Mutating a minibinder against a Zn-ribbon OB-fold protein

The target is a Zn-ribbon domain-containing OB-fold protein from Bacillaceae.

Target sequence: MAVDSQISRPIPDIEKNKLYGPYFQGLQNNKLLVQQCNKCEHVQWPARDFCNRCHDSKLGWKEIQQSGNVYTYSVMYRAFHPWYKDRLPYAVVAVELEEGIRMLGSYFGSDVESLECGMRMKASFDKVNEDVTVLTWIKDETK

Starting binder: GRIVEIEDPDGDGWVRSQLGDDVVEEAKALFEELVAALAAEDADEDVLPKAEEFEEDGQPMLRLSFYNADDIDEFLASMTARGILLPNQ

The two are predicted to dock like this:
């Protein structure tokens, strides 16, 4: 009730990113989906209107693993949207899940200074509202 | 690889990234493009962003110092557009 509802979490505009529709639906079901070419079976991310390998326009979607290794990261000490002001510092982390497949997500762990390339991460599916779930990363200490 | 730090004139950090060598070269090229554009706008040389390369405890470092927030925002947007920093979805 006394929650400050003036500052909403920034979320992707799903209607303006309709090419990513299946990806967003996958997140709602705790799955990571990426494109796979129907012709040459090339797996790719980010989404495109065509296959990066054979240029064919008929692309399907494939579920991929949800754990991987930090490929690169950036620690943010400033809020680029007001929602982040109470969550500094945080990181944006690219995690390599399969060769050449690197997905971005925020990392909100309190130990952001301990991030290293090669560190194990697993997906966390943050449900923002009834229609939107976003990908974040958390440490995968089981490996 | 190399640690790239972005800071304001008060010495406060804005972003700290660990980047591979090829990505660092791209970031340096983008930085030089921004500096050239600012210089062409009659910006005082004393307030142009500056780059410093050094080594700290065996770790190669690149520090990019900016004199106002708008230039930092423009540089970060350029890095994002090139896939060096992608926005959080």
């Amino acid at each position: 009730m006394a929650v400050d509802s003036q500052i909403s979490r920034p979320i992707p505009d799903i209607e303006k990113n309709k090419l990513y529709g299946p990806y967003f639906q996958g997140l709602q079901n705790n799955k990571l989906l990426v494109q796979q070419c129907n012709k040459c079976e090339h797996v790719q991310w980010p989404a495109r209107d065509f296959c990066n390998r054979c240029h064919d326009s008929k692309l399907g979607w494939k579920e991929i693993q949800q754990s991987g290794n930090v490929y690169t990261y950036s620690v943010m000490y400033r809020a680029f949207h007001p929602w982040y002001k109470d969550r500094l510092p945080y990181a944006v982390v690219a995690v390599e899940l399969e060769e050449g497949i690197r997905m971005l997500g925020s990392y909100f762990g309190s130990d952001v200074e301990s991030l290293e390339c090669g560190m194990r991460m697993k997906a966390s599916f943050d449900k923002v509202n009834e229609d939107v779930t976003v990908l974040t990363w958390i440490k995968d200490e089981t490996k | 690889g190399r640690i790239v730090e972005i800071e304001d004139p008060d010495g406060d950090g804005w972003v700290r990234s660990q980047l591979g060598d090829d990505v660092v070269e791209e970031a340096k090229a983008l930085f030089e493009e921004l500096v050239a554009a600012l210089a062409a706008e009659d910006a005082d040389e004393d307030v142009l962003p500056k780059a410093e390369e050094f080594e700290e405890d065996g770790q190669p470092m690149l520090r990019l110092s900016f004199y106002n927030a708008d230039d930092i925002d423009e540089f970060l947007a350029s890095m994002t557009a090139r896939g060096i920093l992608l926005p959080n979805q």

All structures and binding outcomes here are computed predictions, not measurements.

Problem 1. The starting binder is our working design. Its Ser17 hydrogen-bonds to target Ser74, Gln18 pairs backbones with target Tyr73, Leu19 grazes target Thr72, and Leu76 rests on target Phe80. Would Ser17→Leu, Gln18→Phe, Leu19→Phe and Leu76→Phe be worth adopting?

Solution. No, predicted binding declines. The mutant has no reliable placement on the target. Leucine cannot make serine's side-chain hydrogen bond, but any of the four mutations could be responsible.

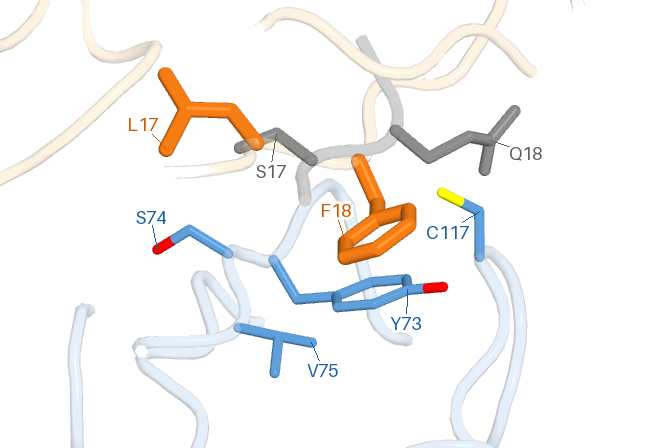
Gln18→Phe and Ser17→Leu near target Tyr73, Ser74 and Cys117, with old side chains gray, new ones orange and target residues blue. Here and below, any dashes link polar atoms that lie close in one sampled model; the text follows the consensus of the predictions, so the two can differ.

Problem 2. Binder Ile72, in the second helix, makes no lasting target contact. What affinity change is expected for Ile72→Phe?

Solution. A predicted decrease, with the binding position left uncertain. Contacts do not explain this.

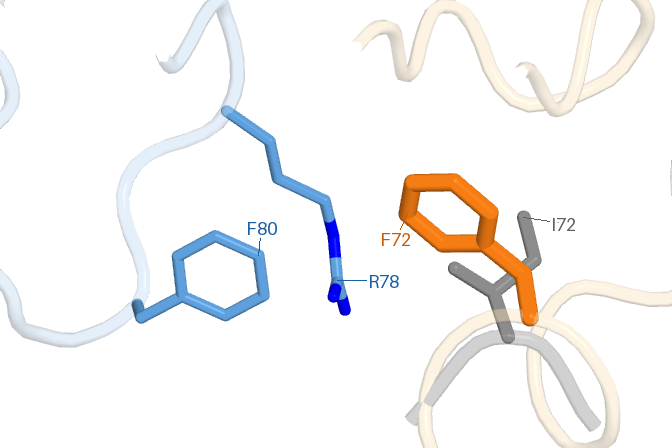
Ile72→Phe with target Arg78 and Phe80.

Problem 3. Binder Arg16, in the second strand, pairs backbones with target Val75. Is it true that Arg16→His would leave binding unaffected?

Solution. No, binding is predicted to drop, and no dependable complex emerges. Histidine retains the backbone groups, so arginine's reach or charge may matter.

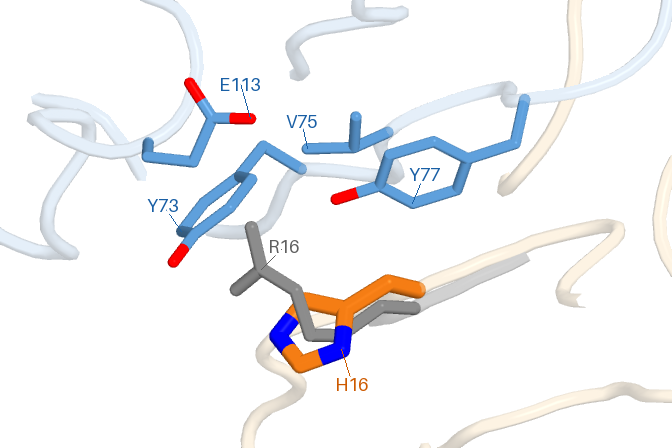
Arg16→His with target Tyr73, Val75 and Glu113.

Problem 4. Binder Ser17 and Gln18 lie along target Ser74 and Tyr73, while binder Asp73 brushes target Phe80. Would Ser17→Leu, Gln18→Tyr and Asp73→Tyr be worth keeping?

Solution. No, modelled binding weakens and the placement is unclear. As in the first mutant, bulky replacements at 17 and 18 may disturb strand pairing, though neither is tested alone.

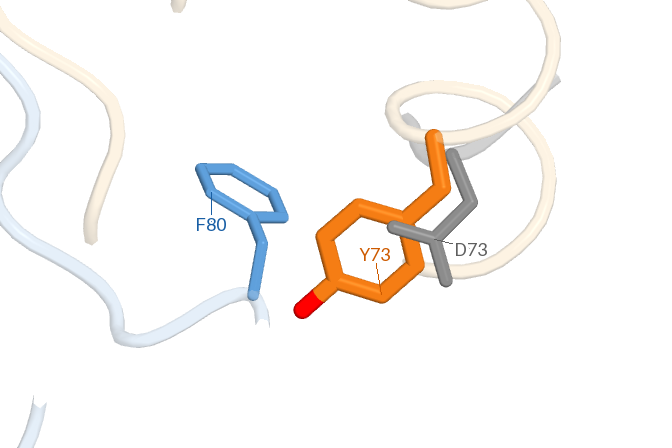
Asp73→Tyr, overlaid on the earlier pose, with target Phe80.

Problem 5. Binder Ile3 has no regular target partner, Val15 touches target Met76 and Phe80, Arg16 pairs with target Val75, and Asn88 hydrogen-bonds to target Tyr84. What affinity change is expected from Ile3→Phe, Val15→Ile, Arg16→Tyr and Asn88→Val?

Solution. A computed decrease, without a trustworthy pose. Losing Arg16 is a suspect, since replacing it alone was also unfavorable.

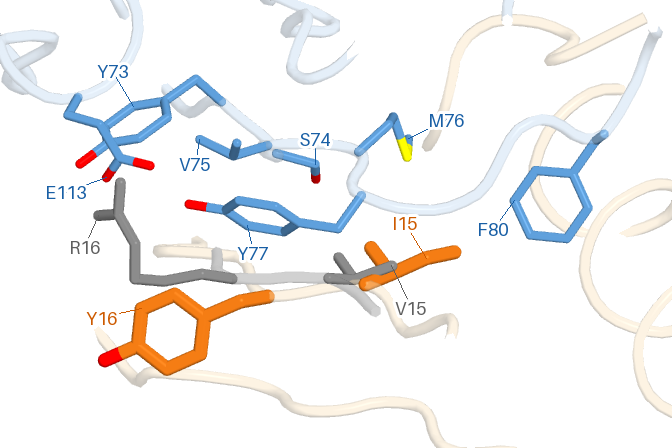
Val15→Ile and Arg16→Tyr with target Val75, Met76 and Phe80.

Problem 6. Binder Leu76, in the second helix, leans against target Phe80. Would Leu76→Phe alone leave binding unaffected?

Solution. No, predicted binding falls, and the fit is unresolved. A second ring may crowd this spot, which could also have hurt the first mutant.

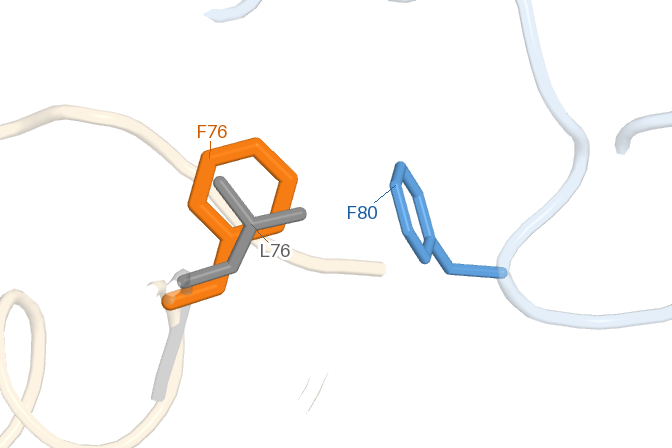
Leu76→Phe, overlaid on the earlier pose, with target Phe80.

Problem 7. Binder Ser17 bonds to target Ser74, Leu19 skims target Thr72, and Leu85 skims target Ser74 and Met76. Are Ser17→Pro, Leu19→Ser and Leu85→Pro worth adopting?

Solution. No, binding is expected to decline, and no convincing arrangement appears. Proline lacks a backbone NH and may distort the pairing strand, although its effect is not isolated.

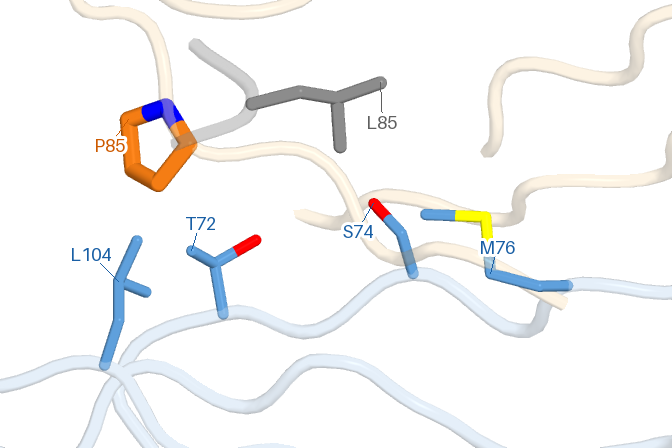
Leu85→Pro, overlaid on the earlier pose, with target Ser74, Met76 and Leu104.

Problem 8. Binder Pro87, in the tail loop, has no persistent target contact. What affinity change is expected for Pro87→Leu?

Solution. A predicted increase, making this the working design. Leu87 nestles against target Met76 and Phe80, while binder Leu86 gains contacts with target Thr72, Tyr73 and Val92. A longer nonpolar side chain and freer backbone probably let the tail settle onto this hydrophobic surface.

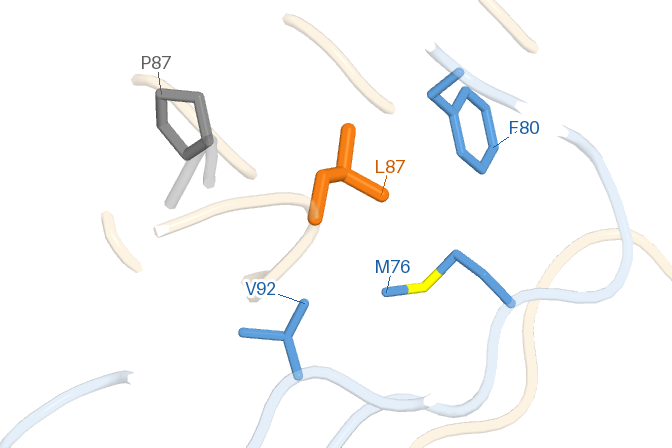
Pro87→Leu with target Met76, Phe80 and Val92, the old binder overlaid on the new pose.

Problem 9. Binder Trp14 pairs backbones with target Tyr77 and lies against target Arg78 and Phe80. Is it true that Trp14→Tyr would leave binding unaffected?

Solution. No, predicted binding drops sharply, with no credible pose. This design may depend on tryptophan's broad ring covering both side chains.

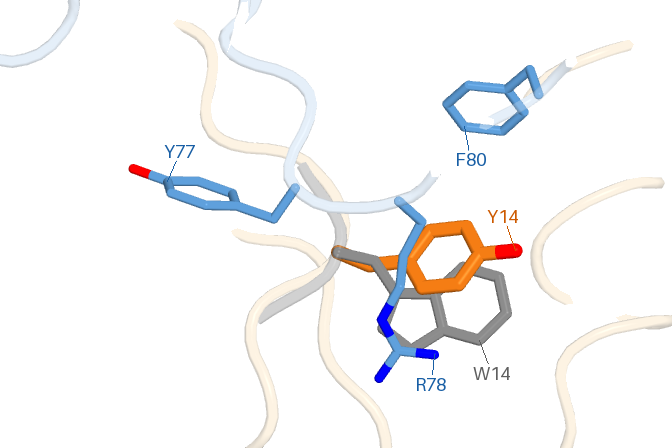
Trp14→Tyr with target Tyr77, Arg78 and Phe80.

Problem 10. Binder Gln18 engages target Thr72, Tyr73 and Cys117, Gly83 lacks a steady partner, and Leu87 touches target Met76 and Phe80. Should we keep Gln18→Arg, Gly83→Tyr and Leu87→Glu?

Solution. No, computed binding declines. The binder shifts, Arg18 loses the hydrogen bond to target Thr72, Tyr83 makes only glancing contacts, and Glu87 scarcely reaches target Phe80. A charge probably suits that nonpolar patch poorly.

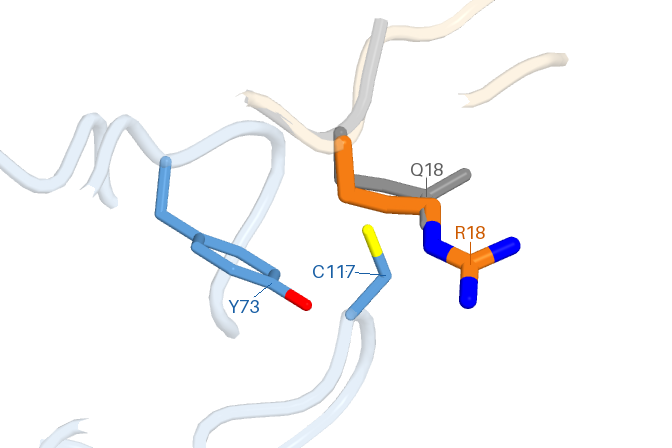
Gln18→Arg with target Tyr73 and Cys117.

Problem 11. Binder Trp14 covers target Arg78 and Phe80, whereas Ala37, Lys50 and Thr80 have no stable target contacts. What affinity change is expected from Trp14→Tyr, Ala37→Ser, Lys50→Glu and Thr80→Ser?

Solution. A large predicted decrease, with the placement again doubtful. Trp14→Tyr alone did likewise in this design and could account for it.

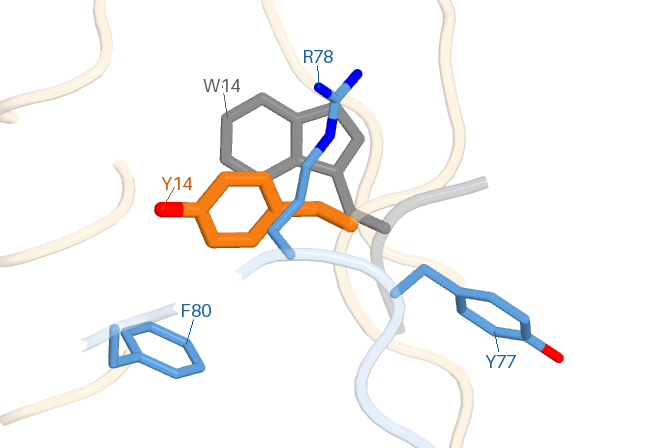
Trp14→Tyr with target Tyr77, Arg78 and Phe80.

Problem 12. Binder Gly13 bonds through its backbone to target Arg78, Gln18 meets target Thr72, Tyr73 and Cys117, and Gly20 and Ser65 make no sustained contact. Would Gly13→Gln, Gln18→Glu, Gly20→His and Ser65→Thr leave binding unaffected?

Solution. No, predicted binding rises greatly, and this becomes the working design. Gln13 rests on target Tyr77 and His20 on target Tyr71. Glu18 adds hydrogen bonds to target Tyr73 and the Cys117 backbone, while Thr65 stays uninvolved. Despite some lost tail contacts, securing both ends of the strand plausibly explains the gain, though the credit cannot be divided.

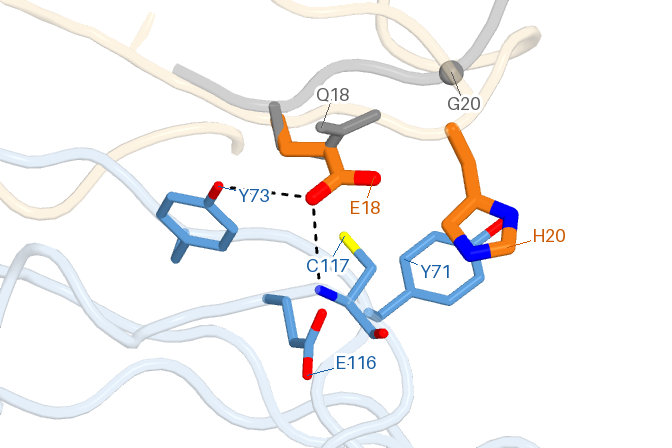
Gln18→Glu and Gly20→His with target Tyr71, Tyr73 and Cys117.

Problem 13. Binder Trp14 still touches target Tyr77, Arg78 and Phe80. Would Trp14→Tyr be worth adopting in this working design?

Solution. Not especially; predicted binding barely changes, so Trp14 stays. Tyr14 keeps the backbone pairing and the contact with target Arg78, but both it and binder Val15 lose target Phe80. The better-anchored strand may now tolerate a smaller ring.

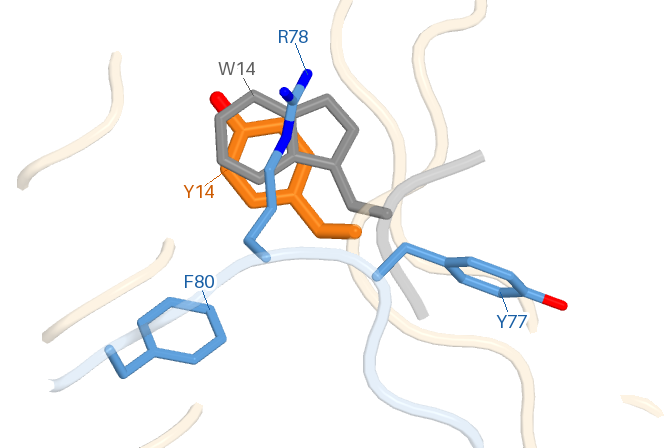
Trp14→Tyr with target Tyr77, Arg78 and Phe80.

Problem 14. Binder Asp8 grazes target Arg78, Leu86 touches target Val92, Leu104 and Gly105, and Asn88 touches target Pro10 and His81. What affinity change is expected from Asp8→Ala, Leu86→Glu and Asn88→Leu?

Solution. A modelled increase, and all three enter the working design. Ala8 is out of contact and Glu86 keeps only target Leu104, but Leu88 sits against target Phe80, His81 and Tyr84. Binder Leu87 regains target Met76 and bonds through its backbone to target Tyr90. Leucine's fit among aromatic rings is a likely, unproven contributor.

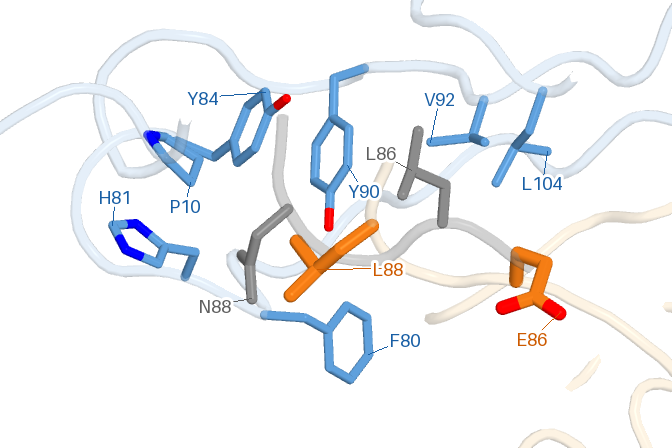
Asn88→Leu and Leu86→Glu with target Phe80, His81, Tyr84 and Leu104.

Problem 15. Binder Val15 and Leu87 share target Met76 and Phe80, Leu88 meets target Phe80, His81 and Tyr84, and Gln89 hydrogen-bonds to target Ser106 and Leu135. Would Val15→Ile, Leu87→Phe, Leu88→Met and Gln89→Ser leave binding unaffected?

Solution. No, binding is predicted to drop. Ile15 preserves its contacts, but Phe87 loses target Met76, Met88 trades target Phe80 for Pro10, and Ser89 no longer reaches target Leu135. Shape and length seem to matter in the tail, beyond hydrophobicity.

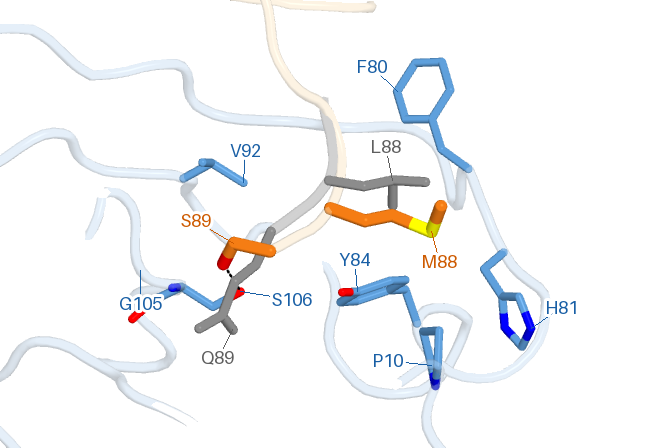
Gln89→Ser and Leu88→Met with target Pro10, Phe80, Tyr84 and Ser106.

Problem 16. Binder Asp12 forms a salt bridge with target Arg78, Leu87 touches target Met76 and Phe80, and Gln89 bonds to target Ser106 and Leu135. Are Asp12→Gln, Leu87→Met and Gln89→Asn worth keeping?

Solution. No, predicted binding declines steeply. None of the new residues holds a steady contact, and binder Leu88 leaves target Phe80 and His81. Removing the charge pair while loosening the tail probably costs two anchors at once.

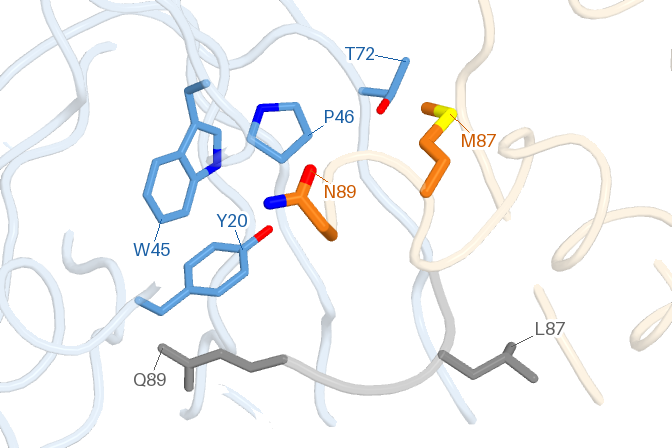
Gln89→Asn and Leu87→Met with target Tyr20, Trp45 and Pro46, the old binder overlaid on the new pose.

Problem 17. Binder Glu18 hydrogen-bonds to target Thr72, Tyr73 and Cys117, Leu85 brushes target Ser74, and Leu76 and Leu87 touch target Phe80. What affinity change is expected from Glu18→Val, Leu76→Ala, Leu85→Glu and Leu87→Glu?

Solution. A large computed decrease. The binder shifts and its Asp12 loses the salt bridge. Val18 retains only the backbone pairing among its hydrogen bonds, Ala76 still touches target Phe80, Glu85 grazes target Leu104, and Glu87 leaves the hydrophobic patch. Lost polar bonds and a charged tail probably both contribute.

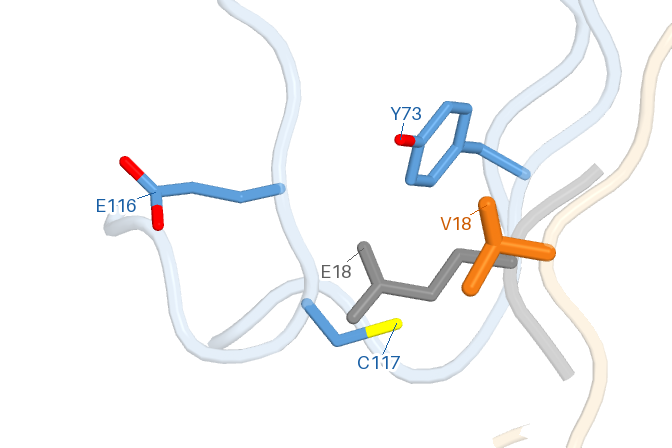
Glu18→Val with target Tyr73, Glu116 and Cys117.

The best design overall comes from Problem 14 and is predicted to bind far better than the start. It carries Asp8→Ala, Gly13→Gln, Gln18→Glu, Gly20→His, Ser65→Thr, Leu86→Glu, Pro87→Leu and Asn88→Leu.

Final binder: GRIVEIEAPDGDQWVRSELHDDVVEEAKALFEELVAALAAEDADEDVLPKAEEFEEDGQPMLRLTFYNADDIDEFLASMTARGILELLQ

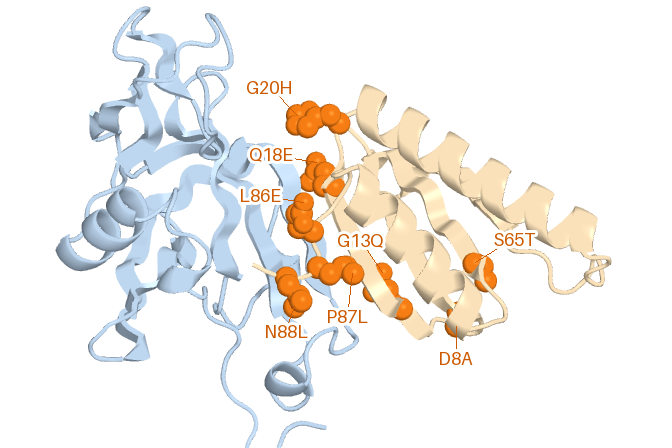
The final complex, with the target pale blue, the binder pale orange and changed side chains as orange spheres.

The predictions favor a binder strand that pairs with target Tyr73, Val75 and Tyr77. Along it, they favor acidic Asp12 for target Arg78, a broad aromatic at 14, nonpolar Val15, long Arg16, small polar Ser17 for target Ser74, and Glu18 for target Tyr73 and Cys117. Binder Gln13 and His20 flank the pairing against target tyrosines.

They also favor binder leucines at 76, 87 and 88 around target Phe80, and Gln89 reaching target Ser106 and Leu135. They disfavor phenylalanine at binder positions 72 and 76 and histidine at 16. On weaker evidence from combined mutations, they argue against leucine or proline at 17, aromatics at 18, a charge at 87 and a shorter side chain at 89.